# Nanobody substitutions against a UspA domain protein

The target is a UspA domain-containing protein from Actinomycetota.

Target sequence: MKTIVLAYDESPEAGRALEKTVELAKVLSATVVVTSVAPVMHFAGRGIGPYDPADPPGRHRELAHDAVAILTEQGIVAKAVTALGEPGHTIVELADQEKAEMIVLGMSHHPHLSRIFGSVSEDVAHHAHCDVLLVH

Starting nanobody: EVQLQESGGGLVQAGGSLRLSCAASGRTDSILIIGWFRQAPGKEREFVAEIAWKGGSTYYADSVKGRFTISRDNAKNTVYLQMNSLKPEDTAVYYCAAWTGIFDTDDYWGQGTQVTVSS

Structure prediction before any mutation:
């Protein structure tokens, strides 16, 4: 029995990653851990809190639970693990803790604000200790 | 270690108001975010509102925006949920939760307080 970590957000690429995860989990008889990572602020200890207030943890909790609901409707055993941290490192750390066989994430090619998703996927691919599937 | 105690639940008619309190004790300096969840009978626990322990930024679920307000008393380590314009669908056990680690699997939870909204 195997575990897949799905890194999830609001993007269309994440939606396609979720669809691919459904397919793979059924074939592999895998459980799925859905994560959504709220990025931490790296400025010196002053301000609103340890996270970006424009990207609050509660939004990430809702996203992860929504994805779990979809997976559960498809008969897949899934749980949500929402996190605070640097997204790439945090996804890899979770995958290691869960002994995941694979990390699945969407990758946006848009050069605007989507560039941060590209850097996350590059960081995961470079540092992961399991297979990484980037879904376009 | 953090301990949370909810209070303020009760029975109220639709359109009414309640204020929930969550008193935090123990290692409260480790709290990053504190907030409210609710669970109606036969349903999964759902997010309601949160506030950053430092700085006070708030975030609300769409279902409660404009009706509920989360706030904090820094001196008392207490978080409040002001619930106005209550509807029967707001009936649930309301839980306070504190996020202290990287992953929310290490969250601390209170015991819950019942809110019942009659029509």
């Amino acid at each position: 029995m195997k575990t897949i970590v799905l890194a999830y957000d609001e993007s269309p690429e994440a939606g396609r990653a979720l669809e691919k995860t459904v397919e793979l989990a059924k074939v592999l008889s895998a459980t799925v851990v859905v994560t959504s990572v709220a990025p931490v602020m790296h400025f010196a200890g002053r301000g609103i809190g340890p996270y970006d207030p424009a990207d609050p943890p509660g939004r990430h909790r809702e996203l992860a639970h929504d994805a779990v609901a979809i997976l559960t409707e498809q008969g897949i055993v899934a749980k949500a693990v929402t996190a605070l941290g640097e997204p790439g490192h945090t996804i890899v750390e979770l995958a290691d803790q869960e002994k995941a066989e694979m990390i699945v994430l969407g990758m946006s090619h848009h050069p605007h604000l989507s560039r941060i998703f590209g850097s996350v996927s590059e960081d995961v691919a470079h540092h992961a200790h399991c297979d990484v599937l980037l879904v376009h | 270690e953090v301990q949370l105690q909810e209070s303020g639940g009760g029975l109220v008619q639709a359109g009414g108001s309640l204020r929930l309190s969550c008193a935090a004790s123990g290692r409260t300096d480790s709290i990053l975010i504190i907030g409210w969840f609710r669970q109606a009978p036969g349903k999964e626990r759902e997010f309601v509102a949160e506030i950053a322990w430092k700085g006070g930024s708030t975030y609300y679920a769409d279902s409660v925006k404009g009706r509920f307000t989360i706030s904090r008393d820094n001196a008392k380590n207490t978080v409040y949920l002001q619930m106005n314009s209550l509807k029967p669908e707001d009936t649930a056990v309301y839980y306070c939760a504190a996020w202290t680690g990287i992953f929310d699997t290490d969250d601390y939870w209170g015991q819950g307080t019942q809110v019942t909204v009659s029509s």

All structures and binding outcomes here are computed, and none has been measured. Numbering runs sequentially along each chain, without an antibody scheme.

The binder's CDR3 lies along a target strand, with I102 and D104 making backbone hydrogen bonds to target L84 and T82. Binder F103 rests between that strand and a helix. On another helix, target R61 meets binder F37 and W99 and forms salt bridges with binder D104 and D107. CDR1 and CDR2 cover the target loop around Y51 and the helix start at P57.

## Step 1: I33E

Binder I33, in CDR1, rests against target Y51 and P57. With glutamate there, predicted affinity falls sharply. No reliable pose emerges; a charge probably suits this ring-lined surface poorly.

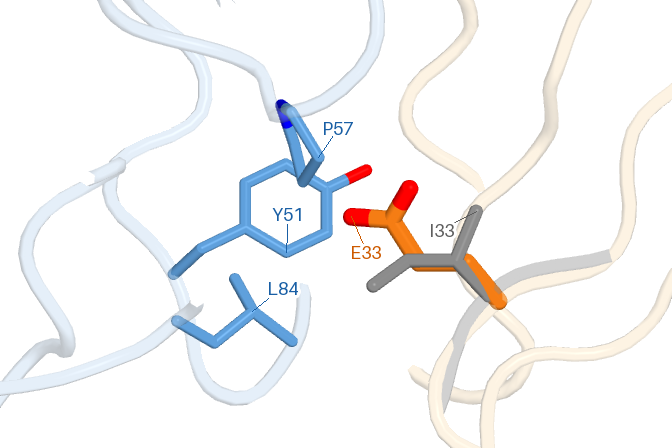
I33E overlaid on the parent pose near target Y51, P57 and L84, with the old side chain gray, the new one orange and target residues blue. Only one of the repeated predictions is pictured each time, with dashes for its possible hydrogen bonds; a bond that most other predictions lack is treated as absent in the text.

## Step 2: L32I+K54S+W99M+D104P

Binder L32 touches target P50, K54 grazes the same loop, W99 spans helix and strand, and D104 bonds to target R61 and T82. The combination ranks far worse and cannot be placed confidently. Proline lacks both aspartate's charge and its backbone NH, making it a plausible but unisolated cause.

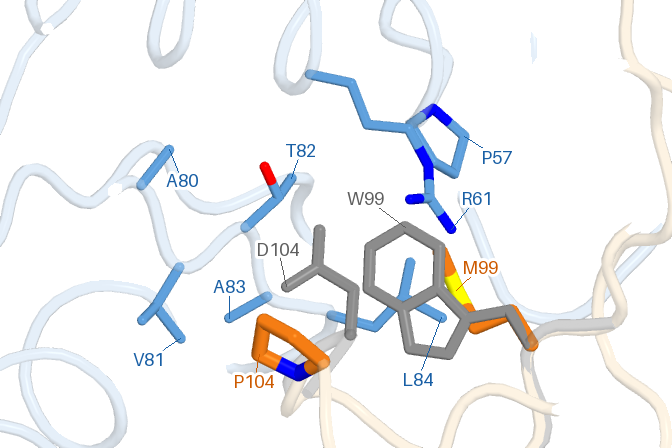
W99M and D104P overlaid on the parent pose near target R61, T82 and L84.

## Step 3: A52S

Binder A52, in CDR2, sits against target Y51. Serine is expected to hurt badly. Its pose is uncertain, but a hydroxyl may be costly to bury against that ring.

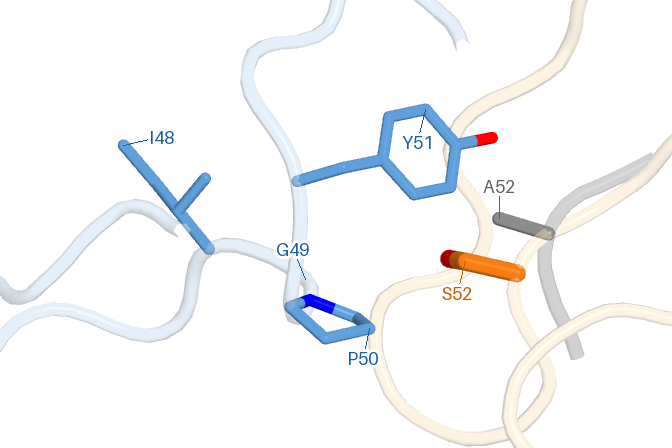
A52S beside target I48, G49, P50 and Y51.

## Step 4: D106Y

Binder D106, in CDR3, has no consistent target contact. The tyrosine variant ranks worse, with no dependable pose. The contacts do not explain this.

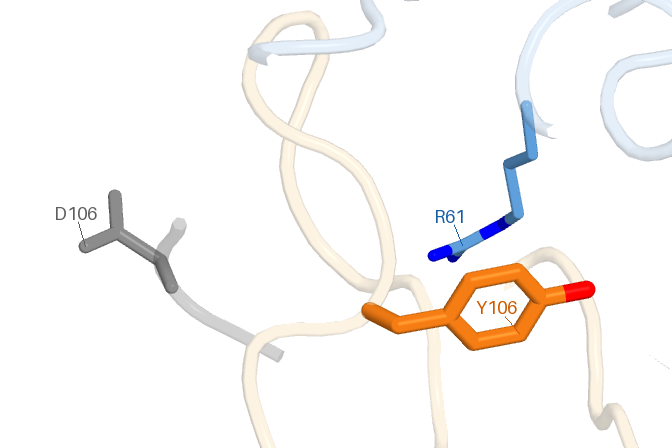
D106Y overlaid on the parent pose near target R61.

## Step 5: Y59S

Binder Y59, in CDR2, lies against target P56, G58 and R59 and hydrogen-bonds to E62. Predicted affinity rises sharply, and this variant becomes the parent sequence.

Serine touches target Y51 and P56, and the binder shifts. Its L32 moves from target P50 to H42, its I33 from Y51 to I48, and its A52 leaves Y51. The gain may come from this reseating more than from serine's own contacts.

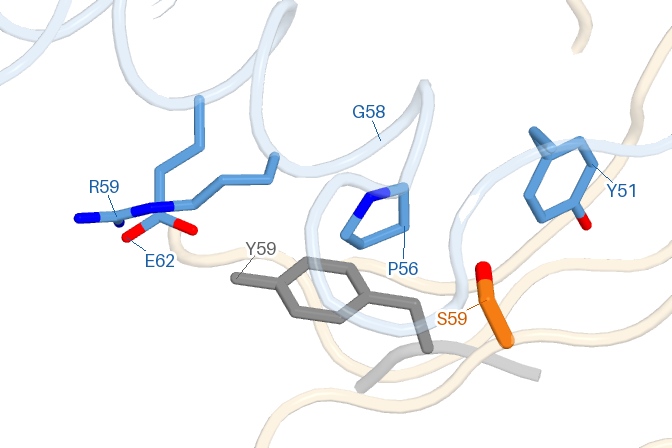
Y59S among target Y51, P56, G58, R59 and E62.

## Step 6: W99R

Binder W99, in CDR3, covers target P57, T82, A83 and L84. Arginine ranks worse. It sits near the likewise positive target R61, and the pose shifts again, giving up contacts gained in step 5. Losing that seating may be the cost.

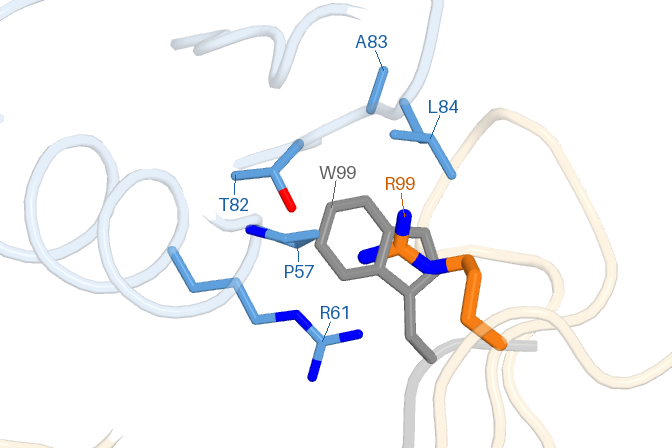
W99R near target P57, R61, T82, A83 and L84.

## Step 7: I33V+E50I+S59Y+D106T

Binder I33 touches target I48 and P57, E50 hydrogen-bonds to the target G58 backbone, and S59 meets target Y51 and P56. Binder D106 now engages target R61 and H65. Predicted affinity falls steeply, leaving no trustworthy pose. Removing two acidic partners of the target helix may be responsible, though neither is tested separately.

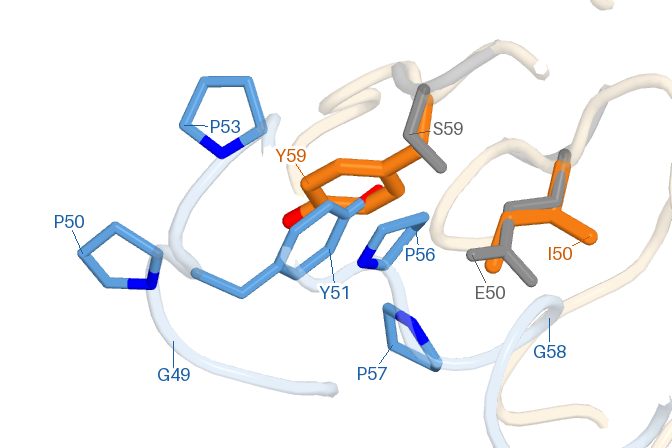
S59Y and E50I overlaid on the parent pose near target Y51, P56, P57 and G58.

## Step 8: I33L+K54S+S59Y+I102Q

Binder I33 and S59 start as in step 7. Binder K54 contacts target G45 and R46, while I102 touches target H42 and pairs with the L84 backbone. The set ranks better and becomes the parent sequence.

In a shifted pose, binder L33 covers target Y51 and P57, S54 makes a backbone bond to target G49, and Y59 recovers its original contacts. Binder Q102 keeps the strand pairing and adds a hydrogen bond to target T90. An amide suits that hydroxyl, but no single substitution can take the credit.

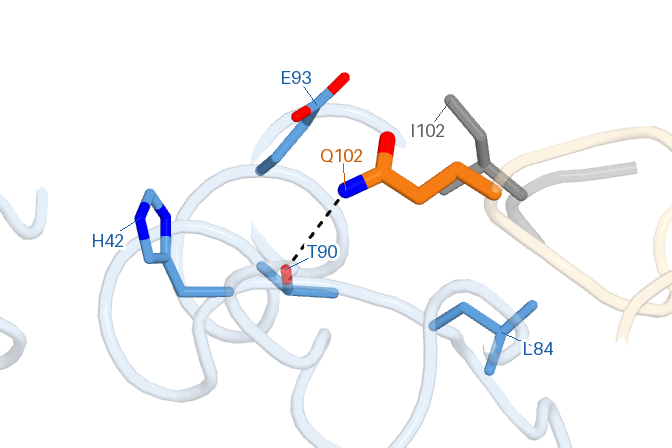
I102Q with target H42, L84, T90 and E93.

## Step 9: G101S

Binder G101, in CDR3, only brushes target L84. Serine is expected to hurt greatly, and the complex is modelled without confidence. The loop may need a backbone shape that glycine adopts most easily.

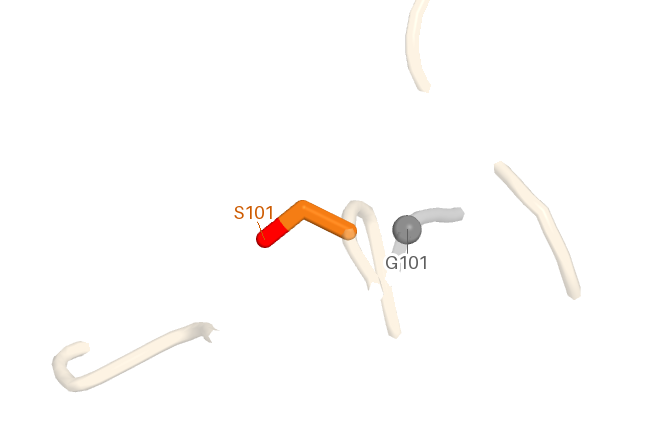
G101S, with no target residue near enough to draw.

## Step 10: W99L

Binder W99 now contacts target P57, R61 and T82 through L84. Leucine ranks far worse. It only skims target P57, R61 and L84, suggesting it is too short to fill the space between helix and strand.

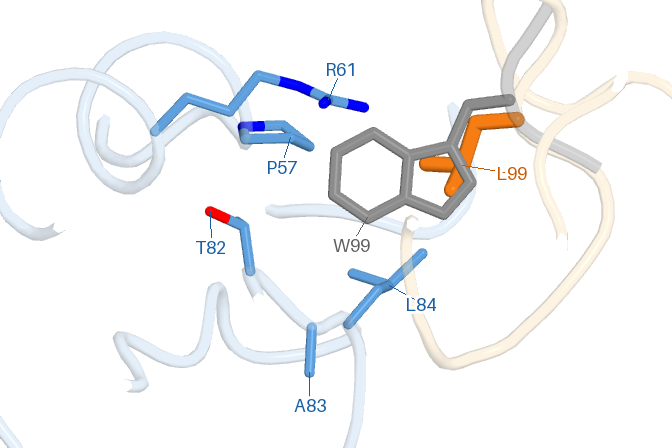
W99L near target P57, R61, T82, A83 and L84.

## Step 11: T105N

Binder T105, in CDR3, leans on target V81. Predicted affinity drops heavily with asparagine, which hardly contacts the valine. Threonine's methyl group probably supplies a useful nonpolar contact.

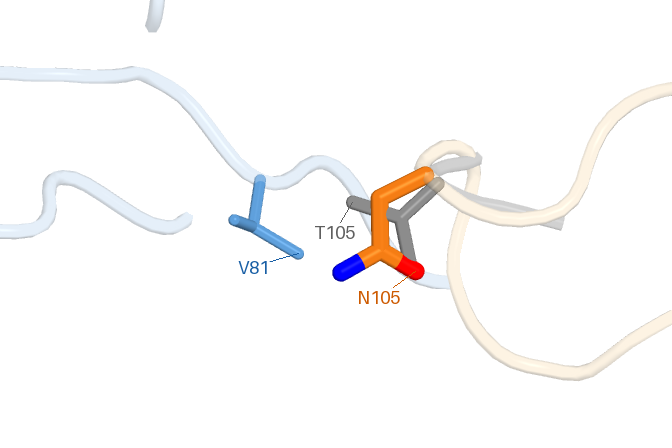
T105N beside target V81.

## Step 12: F103L

Binder F103 nestles among target V81, A83, T90 and L94. Leucine ranks far worse and yields no convincing pose. This mostly hydrophobic patch seems to need more than a smaller aliphatic side chain offers.

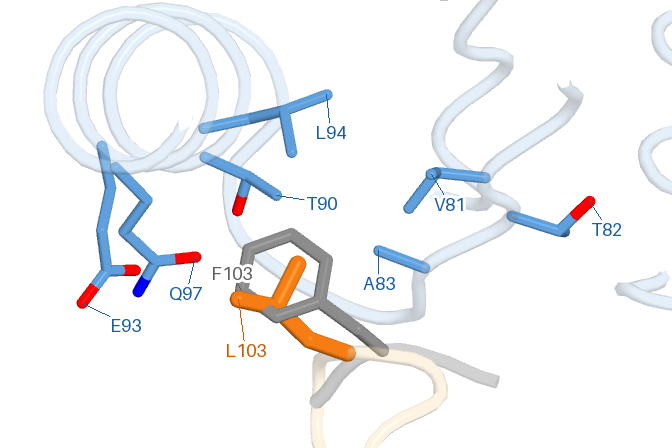
F103L among target V81, A83, T90 and L94.

## Step 13: W99R

Binder W99 still spans target P57, R61 and the strand, now in the step 8 background. Arginine is expected to help, and it joins the parent sequence.

Binder R99 again lies near target R61, while binder D104 gains contact with target V81. Both also happen in step 6, so these contacts do not explain the gain. One possibility is that this parent no longer has the step 5 seating to lose.

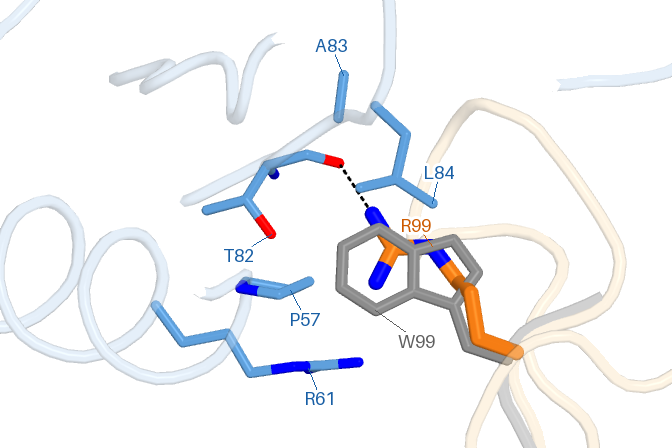
W99R with target P57, R61, T82, A83 and L84.

## Step 14: L33V+A52R+Y59W+F103W

Binder L33 and A52 share target Y51, Y59 hydrogen-bonds to target E62, and F103 fills the patch around target L94. Predicted affinity falls a long way, with no reliable placement. Three side chains grow, so crowding is plausible, but their effects cannot be separated.

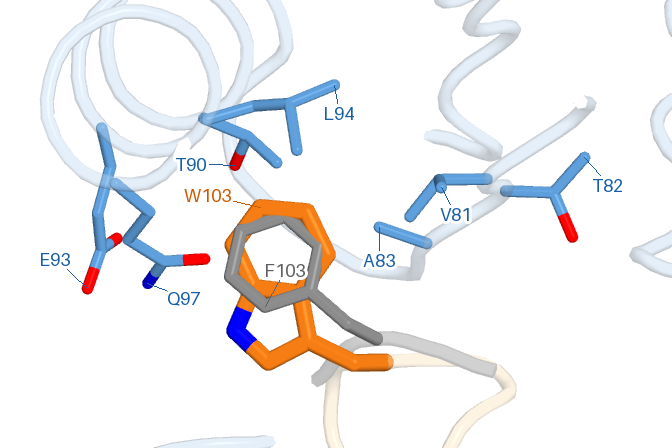
F103W among target V81, A83, T90, E93, L94 and Q97.

## Step 15: G101F

Binder G101 still makes only glancing contact with target L84. Phenylalanine ranks far worse, and its pose is unresolved. With both a small and a large replacement disfavored, a backbone need for glycine looks more likely.

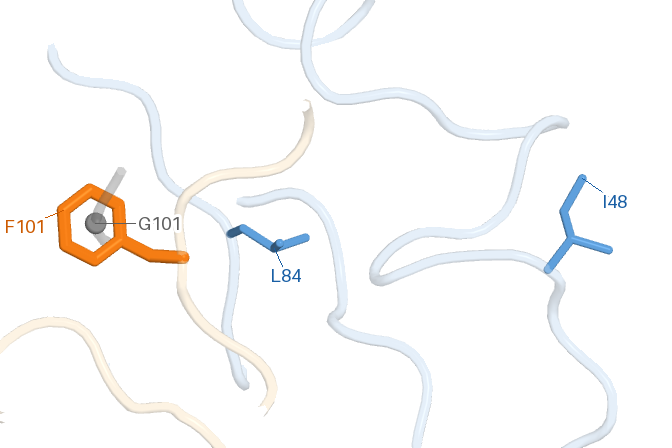
G101F near target I48 and L84.

## Step 16: R99F

Binder R99 sits close to target R61. Phenylalanine is expected to hurt. It touches target L84 without recovering tryptophan's broad coverage, so removing the like charge is apparently not enough.

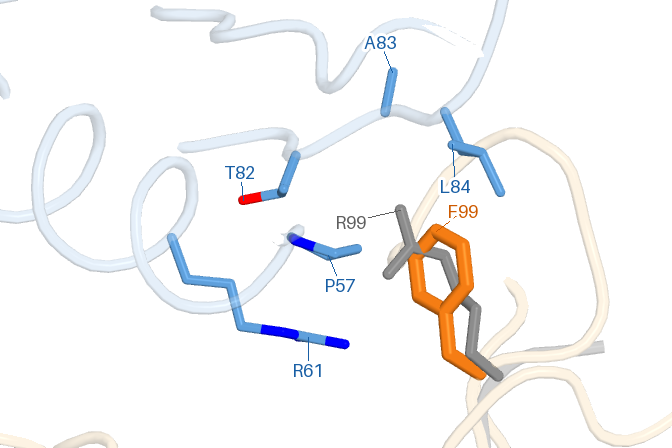
R99F near target P57, R61, T82, A83 and L84.

## Step 17: L32N+S54K+S57Y+Q102V

Binder L32 grazes target L84, S54 now has no stable contact, S57 brushes target Y51 and P53, and Q102 bonds to target L84 and T90. The variant ranks worse.

Binder N32 reaches target I48, and Y57 gains target Y51 and P56 through G58. However, binder V102 loses target T90, and framework F37 and F47 lose contacts with the target's R61 helix. These losses may outweigh the gains, though no substitution is isolated.

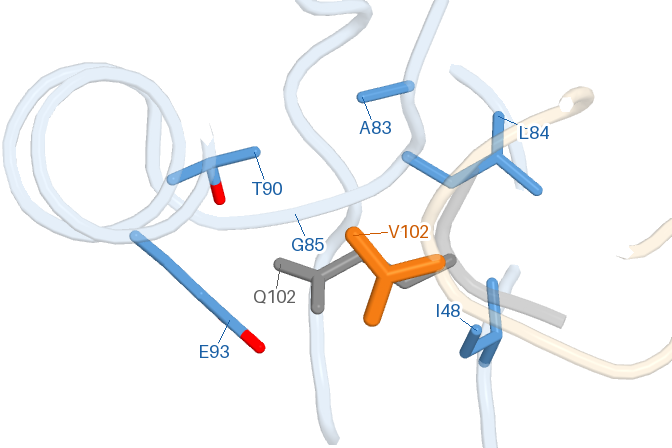
Q102V near target A83, L84, G85, T90 and E93.

## The resulting design

The best design comes from step 13 and ranks far better than the start. It carries I33L+K54S+W99R+I102Q, with binder position 59 back to tyrosine, and its interface is predicted with confidence.

Final sequence: EVQLQESGGGLVQAGGSLRLSCAASGRTDSILLIGWFRQAPGKEREFVAEIAWSGGSTYYADSVKGRFTISRDNAKNTVYLQMNSLKPEDTAVYYCAARTGQFDTDDYWGQGTQVTVSS

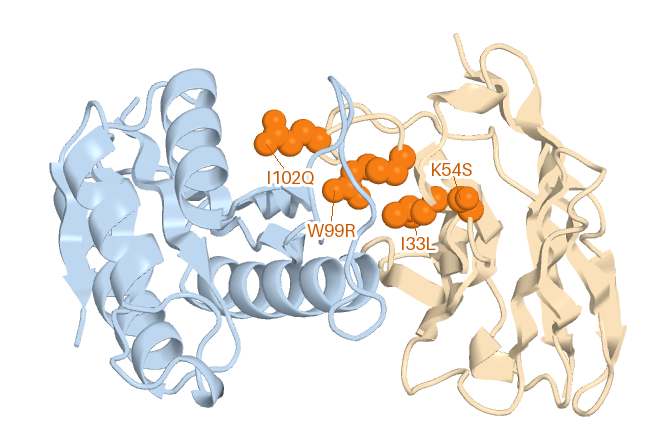
The final complex, with the target pale blue, the binder pale orange and side chains that differ from the start as orange spheres.

## What this target wants

The predictions favor a CDR3 that pairs with the target strand at T82 and L84. On the binder, single substitutions support keeping flexible G101, aromatic F103 and methyl-bearing T105. The best model also uses binder Q102 to reach target T90, and acidic D104 and D107 to hold target R61.

Around target Y51 and P57, the predictions favor an aliphatic residue at binder position 33 and alanine at 52. Binder F37, F47, E50 and Y59 line the adjoining helix, although serine at 59 supports another favorable pose. Binder position 99 does best with a long side chain, tryptophan or arginine depending on the background.

The models disfavor adding polarity at binder 33 or 52, replacing G101, and shrinking 99 or 103 to leucine. Removing binder E50 or D104 also looks risky, though that evidence comes only from combined substitutions.